# Side-chain changes in a minibinder designed against a DUF5071 protein

The target was a DUF5071 domain-containing protein from Pseudomonadota, and the starting design was a 77-residue minibinder.

Target sequence: MIIQDKHDMAGVDALSHLGYPAIAPALPGLLEWLQDPNWPVALPLARLLATVGEPVVPHLLDVLRGSDGAWKRTCIEHLATQLATPARLMLGDELARLAHAPTPQDVAEDVHLAAQAALDGA

Starting binder sequence: QTLAEMIEFIDDLPHPSPPVQKLAREFNRARNQLERVRQAQQQGRGDAEELARRARQLEEEMRRLYEQVRQELRREQ

Predicted complex (target, then binder):
């Protein structure tokens, strides 16, 4: 139940077929594939993760609280914005912090702009 | 070597080792930032001189990271 490489669309399709809760153990690892939006699997996996909803939120918060601005930007722009309202509300405080108190690494990747846009679109 | 050729090389790495993957990802961070700068330049948004300086810095960073990827691949041989 893993993605083999950045081009493994068959793996994405298999995980999509299994769905939640079967893919629950894979959630943290699937988020790692959002580290680079140029990877062919990244955006399809973001859409899959968005369909899971609330169970993704703890793992997504771990990313948002970390130090990787590019990873945060991708997760906000392509995952957080696709979440249904209950899951999205759970992210509100962290998105506000990122919008108003970004680190230099966050600013370099426009994380504060992505976070503000996500708050505005809620 | 052109930036386009460097991008193609990085994109075509099938199973990079962890240290190569880290460098390739740093390269792609700079690439994505450059794309956003170029979009702003094209749309006339922001300070033109600052955007031009930022673009040159990002291009230079991409070249440096590309060379580090190549060096790490040679070390691993």
């Amino acid at each position: 139940m893993i993605i083999q490489d950045k081009h493994d669309m068959a793996g994405v399709d298999a995980l999509s077929h299994l769905g939640y809760p079967a893919i629950a153990p894979a959630l943290p690892g699937l988020l790692e594939w959002l580290q680079d939006p140029n990877w062919p699997v990244a955006l399809p996996l973001a859409r899959l993760l968005a369909t899971v909803g609330e169970p993704v939120v703890p793992h997504l918060l771990d990313v948002l609280r970390g130090s990787d601005g590019a990873w945060k930007r991708t997760c906000i722009e392509h995952l957080a914005t696709q979440l249904a309202t209950p899951a999205r509300l759970m992210l509100g405080d962290e998105l506000a912090r990122l919008a108003h108190a970004p680190t230099p690494q966050d600013v370099a990747e426009d994380v504060h702009l992505a976070a503000q846009a996500a708050l505005d679109g809620a | 070597q052109t930036l386009a050729e460097m991008i193609e090389f990085i994109d075509d790495l099938p199973h990079p080792s962890p240290p190569v993957q880290k460098l390739a990802r740093e390269f792609n961070r700079a690439r994505n930032q450059l794309e956003r700068v170029r979009q702003a330049q094209q749309q006339g948004r922001g300070d033109a001189e600052e955007l031009a300086r930022r673009a040159r810095q990002l291009e230079e960073e991409m070249r440096r990271l590309y060379e580090q990827v190549r060096q790490e691949l040679r070390r691993e041989q």

The site on the target combined loop residues (D5, K6, H7, D36, P37, N38, W39, D68 and D110) with helical ones (Q35, A70, W71, R73, A108 and E109). The binder met this largely polar, acid-rich surface with its first helix, the following loop and its second helix. All structures and binding outcomes described here were predicted by computation, and none was measured. Each candidate was made from, and compared with, the current lead, meaning the best design up to that point.

## 1. R25→S

R25, in the binder's second helix, lay against target Q35, hydrogen-bonded to its backbone and formed a salt bridge with target D68. The predicted outcome of R25→S for engagement of the target was a loss. The candidate could not be placed reliably on the target, and serine was probably too short to reach the partners that arginine had linked. The starting design remained the current lead.

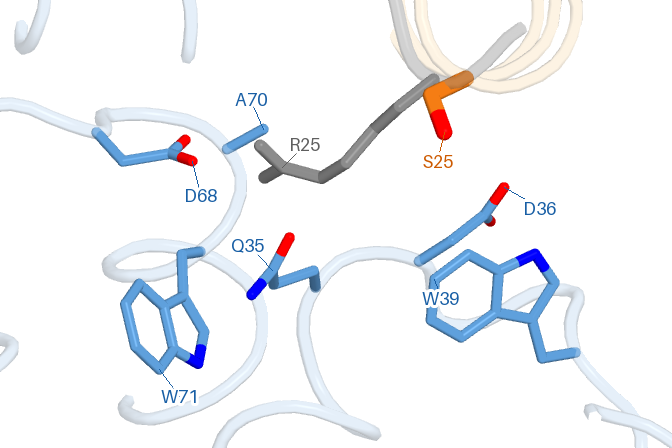
R25→S near target Q35, D36 and D68, with the old side chain in gray, the new one in orange and target residues in blue. Here and below, any dashes link polar atoms that lie close in one sampled model; the text counts only contacts that most of the models share.

## 2. R36→V

Further along the second helix, binder R36 formed salt bridges with target E109 and D110 while resting against the like-charged target R73. With R36→V in place, predicted binding fell sharply, and no dependable model of the complex emerged. Pairing with the acidic residues apparently outweighed any repulsion from R73, and a short, nonpolar valine could not supply it. R36 was kept.

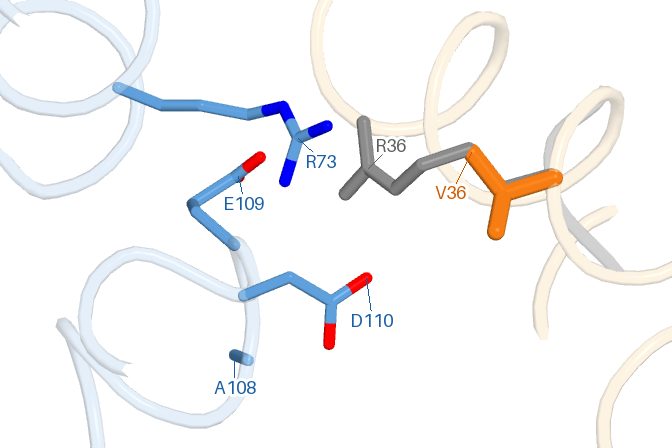
R36→V, overlaid on the current lead's pose, beside target R73, E109 and D110.

## 3. D11→S

D11, in the binder's first helix, made a backbone hydrogen bond to target K6. The D11→S candidate, modelled with the target, was seemingly a much weaker binder and was dropped. Its position on the target was uncertain. Because serine offers the same backbone groups, that hydrogen bond alone did not explain the loss; the negative charge of aspartate near K6 may have mattered.

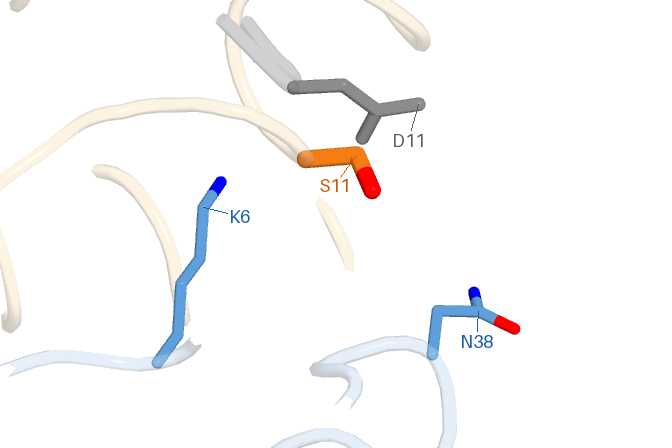
D11→S with target K6 and N38.

## 4. D12→F

The neighbouring binder residue, D12, had no persistent contact with the target. The predicted grip of the D12→F candidate loosened. The new ring settled against target H7, but binder H15 lost its contact with target D5, and binder R25 lost its hydrogen bond to the target Q35 backbone. Accommodating the ring may have shifted the binder at the expense of more useful interactions, and D12 was retained.

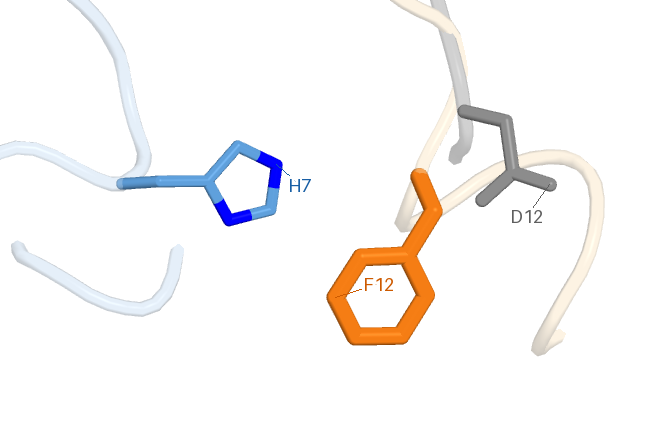
D12→F beside target H7.

## 5. R29→K

In the second helix, binder R29 formed a salt bridge with target D68 and leaned on target A70. The computed outcome of R29→K was an improvement in engagement. Lysine kept the A70 contact but not the salt bridge, so the contacts offered no clear reason for the gain. A slimmer cation may simply have fitted better. This candidate became the current lead, and K29 was carried forward.

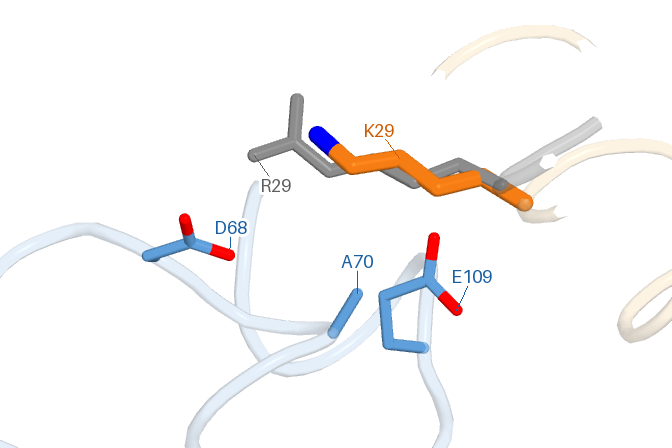
R29→K among target D68, A70 and E109.

## 6. R31→H

Binder R31, also in the second helix, only grazed target N38. With R31→H in place, modelled binding fell. Histidine made no lasting contact with the target. Being shorter and mostly neutral, it may have given up both reach and a general attraction to the acidic site. The mutation was not kept.

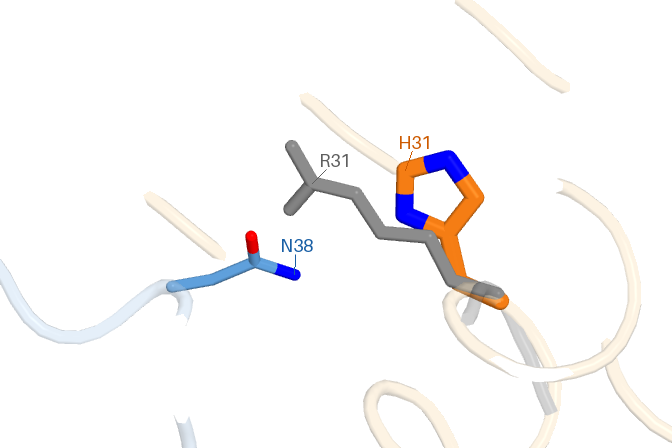
R31→H next to target N38.

## 7. N28→R

Binder N28, in the second helix, hydrogen-bonded to target D36 and nestled against both that residue and target N38. In the modelling, the N28→R candidate appeared to be a far weaker binder. No trustworthy arrangement of the complex was found. Although a positive charge might seem suited to D36, arginine was probably too long for so close an approach. The current lead was unchanged.

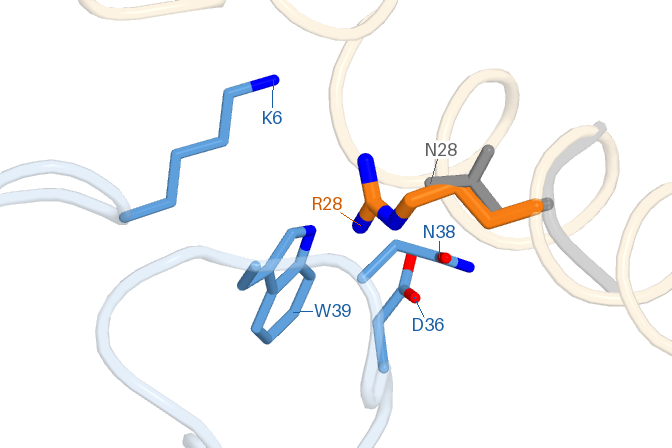
N28→R, superimposed on the current lead's pose, with target K6, D36, N38 and W39.

## 8. N32→A

One helical turn on, binder N32 made a hydrogen bond to target N38. The computed grip of the N32→A candidate loosened greatly, and its binding mode was left unresolved. The methyl side chain of alanine can neither donate nor accept a hydrogen bond, which was a likely cause. N32 stayed.

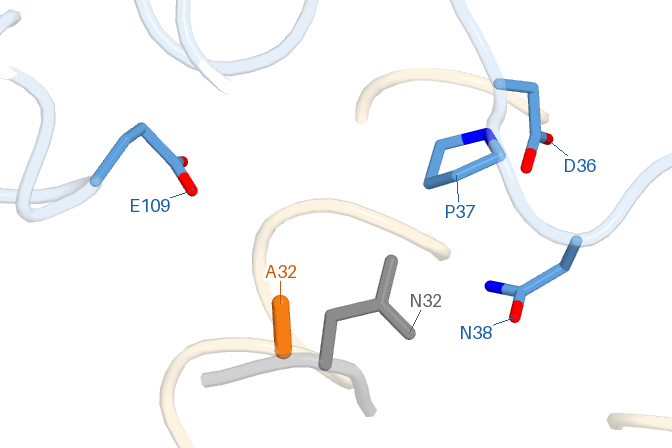
N32→A near target D36, P37, N38 and E109.

## 9. Q21→M

Q21, early in the binder's second helix, rested on target W39. The predicted effect of Q21→M on engagement was an improvement. Methionine lay against the same tryptophan, and its flexible, nonpolar thioether plausibly suited the indole ring better than a polar amide of similar length. The candidate, carrying Q21→M/R29→K, became the current lead.

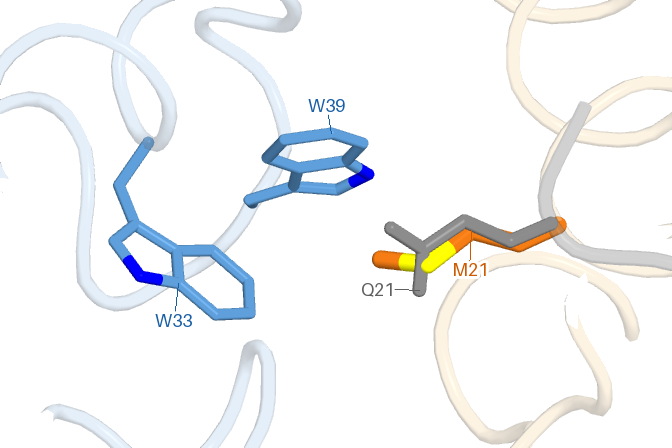
Q21→M with target W33 and W39.

## 10. L13→Y

In the current lead, L13 of the binder's loop made a backbone hydrogen bond to target H7. With L13→Y in place, predicted binding stayed about level. Tyrosine lacked that bond and merely brushed target K6, suggesting that the bond contributed little or that its loss was offset. The mutation was not carried forward.

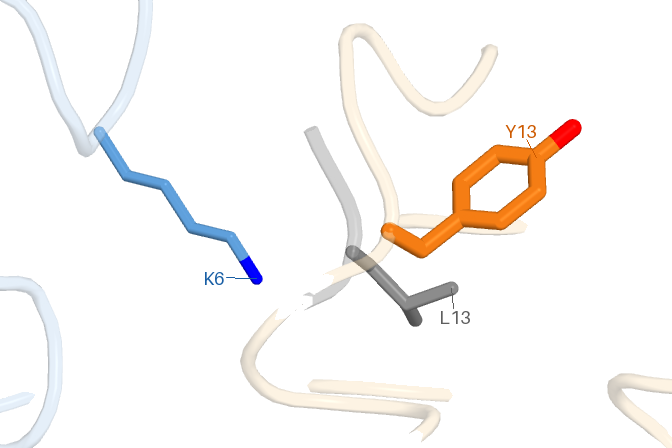
L13→Y beside target K6.

## 11. R31→D

Binder R31 sat against target N38 in the current lead. The R31→D candidate, modelled in the complex, seemed a much weaker binder and was set aside. Like histidine, aspartate held no stable contact with the target. It also reversed the charge, and repulsion from the acidic site could explain why this loss was large.

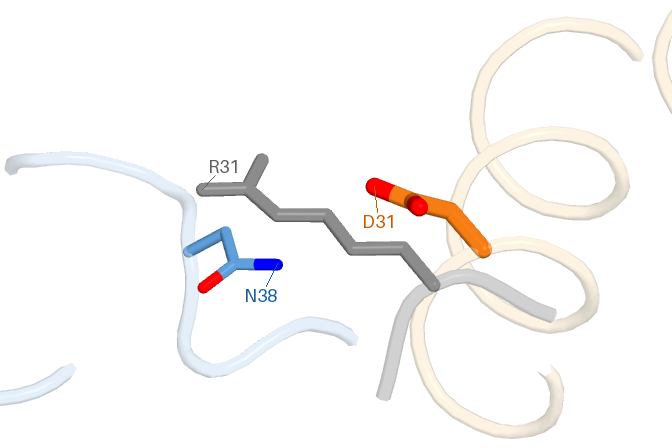
R31→D near target N38.

## 12. N28→D

Binder N28 still hydrogen-bonded to target D36 and fitted against target D36 and N38. The predicted grip of the N28→D candidate tightened. Aspartate preserved the close fit, but lost the hydrogen bond and brought a like charge near D36. Its similarity to asparagine in size probably let it fit where arginine had not, although the contacts did not account for the gain. The current lead now carried Q21→M/N28→D/R29→K.

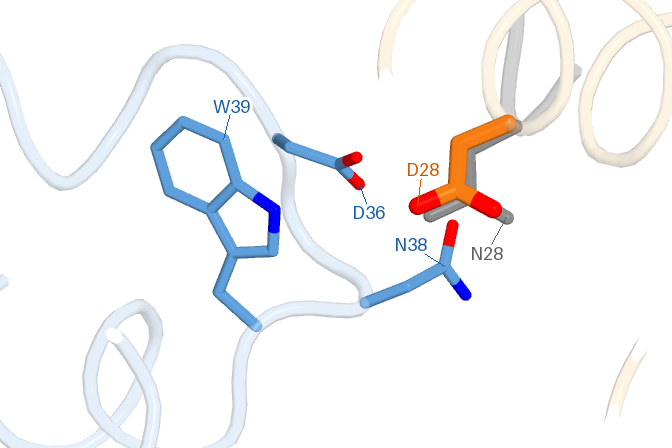
N28→D among target D36, N38 and W39.

## 13. K22→P

K22, in the binder's second helix, made no sustained contact with the target. The computed outcome of K22→P was a large loss of engagement. Proline likewise stayed clear of the target. Elsewhere, binder P14 came to touch target D5, while binder L13 lost its backbone hydrogen bond to target H7 and binder D28 parted from target N38. Proline lacks the backbone amide hydrogen used in helices and may have distorted this one. K22 was retained.

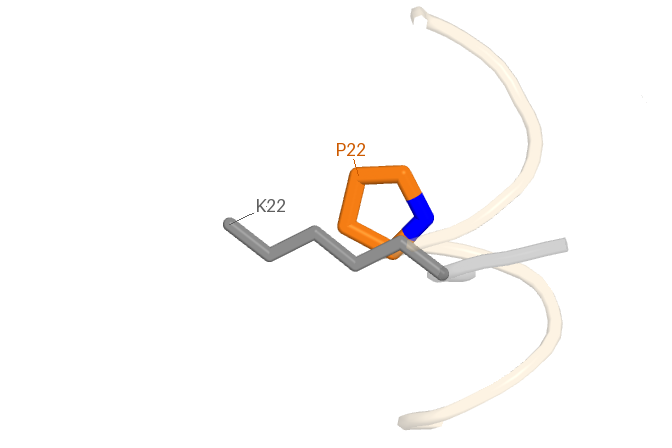
K22→P, with no target residue close enough to be drawn.

## 14. N32→L

Binder N32 had kept its hydrogen bond to target N38. With N32→L in place, expected binding fell steeply, and the binder had no well-defined position on the target. Leucine is close to asparagine in size but nonpolar. Together with the alanine result, this suggested that the position depended on hydrogen bonding more than on filling space. The candidate was discarded.

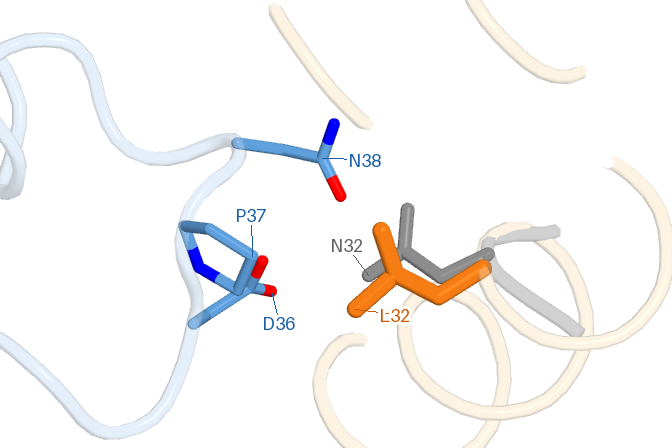
N32→L, laid over the current lead's pose, with target D36, P37 and N38.

## 15. D28→F

Binder D28 lay against target N38 and the like-charged target D36. When modelled, the D28→F candidate was seemingly a far weaker binder, with no credible docked arrangement. Phenylalanine removed the pairing of like charges, but its ring was probably too bulky and nonpolar for this polar loop of the target. D28 remained.

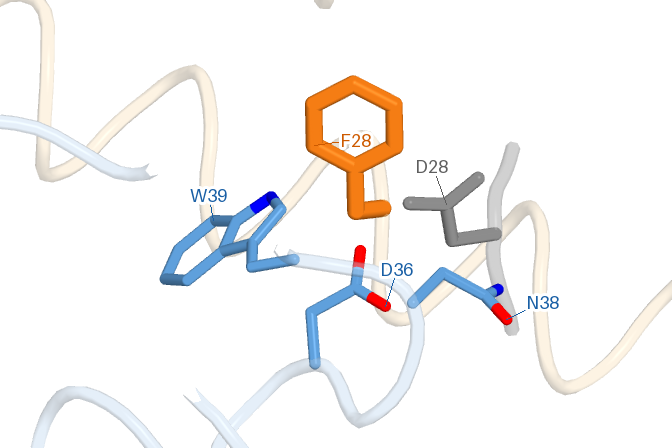
D28→F beside target D36, N38 and W39.

## 16. H15→F

H15, in the binder's loop, touched target D5 and hydrogen-bonded to it. The modelled grip of the H15→F candidate loosened markedly, and the complex could not be predicted with confidence. Phenylalanine is also aromatic but has no ring nitrogen to bond with a carboxylate, so the polarity of histidine was probably what mattered. H15 was kept.

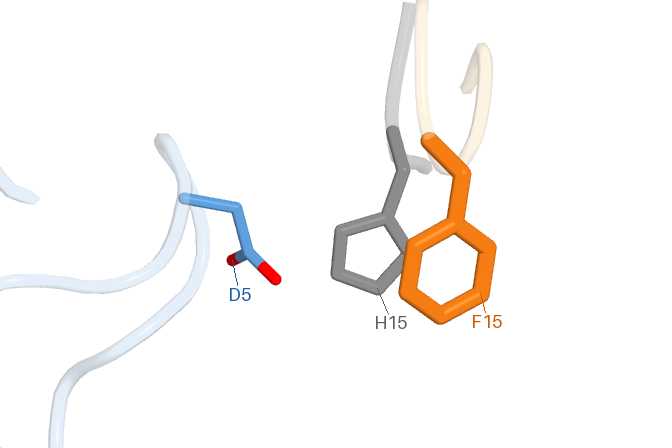
H15→F, overlaid on the current lead's pose, next to target D5.

## 17. D28→Q

This candidate again replaced binder D28, which abutted target D36 and N38. The predicted result of D28→Q was a large loss of engagement. Glutamine hydrogen-bonded to target W39 instead. Binder K29 gained a salt bridge with target D68, and binder N32 a hydrogen bond to target D36, but the binder's loop lost the links from L13 to target H7 and from H15 to target D5. The longer side chain may have tilted the binder, lifting that loop away. The current lead stood.

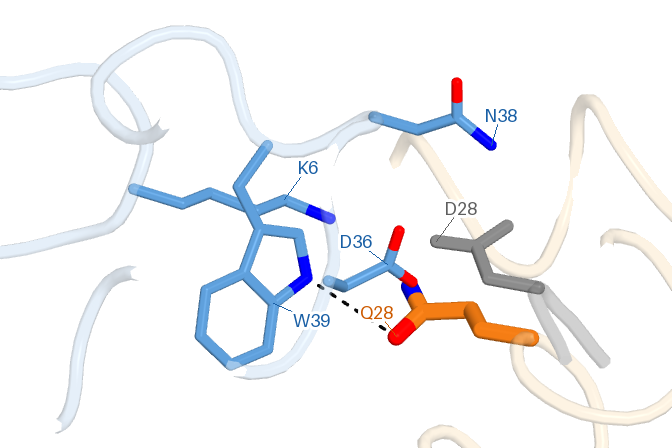
D28→Q with target K6, D36, N38 and W39.

## 18. R36→W

Binder R36 still paired with target E109 and D110 while lying alongside target R73. With R36→W in place, computed binding fell substantially, and no reliable placement was obtained. Large tryptophan and small valine had thus both failed to replace arginine, which pointed to the lost salt bridges as the shared cause. The mutation was rejected.

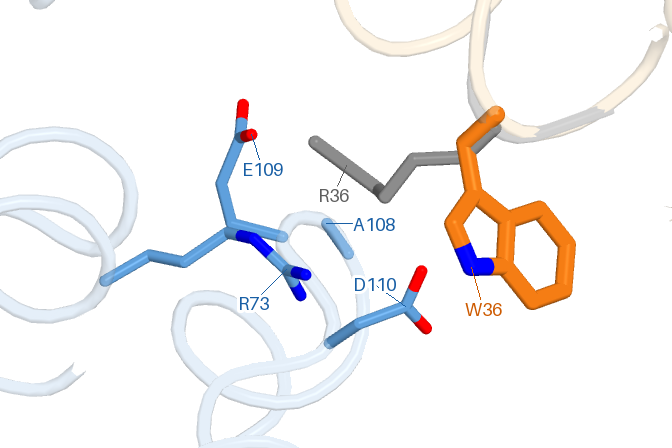
R36→W, superimposed on the current lead's pose, near target R73, E109 and D110.

## 19. D11→H

Binder D11 retained its backbone hydrogen bond to target K6. The modelled D11→H candidate appeared to be a much weaker binder, and its orientation on the target was uncertain. Histidine, like serine, removed a negative charge near K6. That charge, or an influence of aspartate on local backbone shape, may have been important, but the contacts did not settle the question. D11 was kept.

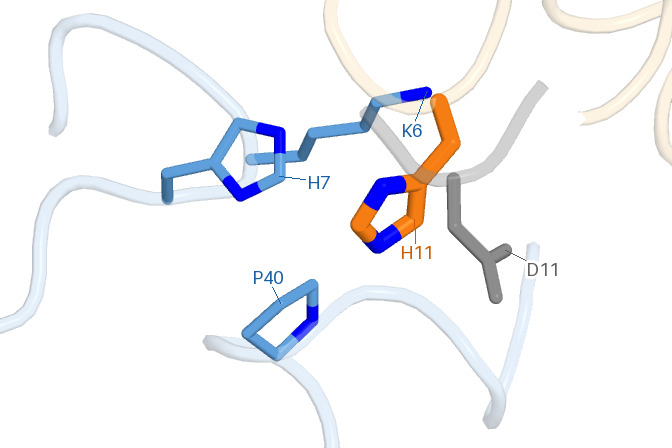
D11→H among target K6, H7 and P40.

## The final design and what the target favored

The best design was candidate 12, carrying Q21→M/N28→D/R29→K. It was predicted to bind far better than the starting design, and its interface was modelled with confidence.

Final binder sequence: QTLAEMIEFIDDLPHPSPPVMKLAREFDKARNQLERVRQAQQQGRGDAEELARRARQLEEEMRRLYEQVRQELRREQ

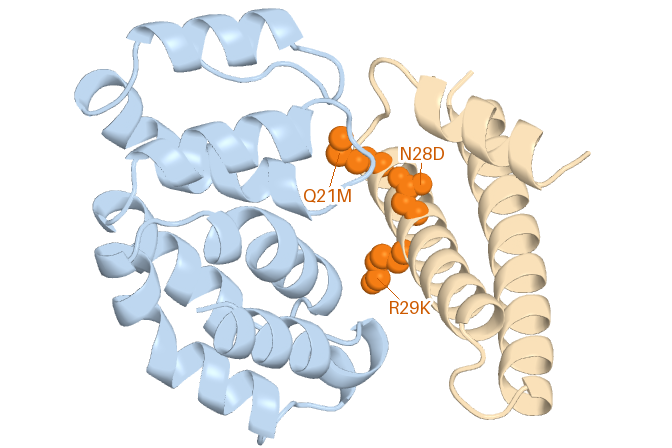
The whole final complex, with the target in pale blue, the binder in pale orange and the side chains of Q21→M/N28→D/R29→K as orange spheres.

The predictions favored a mainly polar binder that met the target's acidic residues with long cations on its second helix: R25 for target D68 and the Q35 backbone, and R36 for target E109 and D110. Facing target D36 and N38, they favored a short polar side chain at binder position 28, aspartate ahead of asparagine, together with a hydrogen-bonding asparagine at 32 and arginine at 31. Near target D5 to H7, they favored aspartate at binder position 11 and histidine at 15. Binder I10 and Q33 also hydrogen-bonded to the target, at K6 and E109 respectively, but were never varied.

Each predicted gain came from a replacement of similar size, including lysine at binder position 29, against target A70, and methionine at 21. The methionine touched target W39 when introduced, although that contact was not among those in the final model.

The predictions disfavored long or bulky residues at binder position 28, nonpolar replacements at 15, 32 and 36, serine at 25, serine or histidine at 11, histidine or especially aspartate at 31, and proline at helical position 22. They also disfavored new contacts that came at the cost of established ones, as with phenylalanine at 12 and glutamine at 28.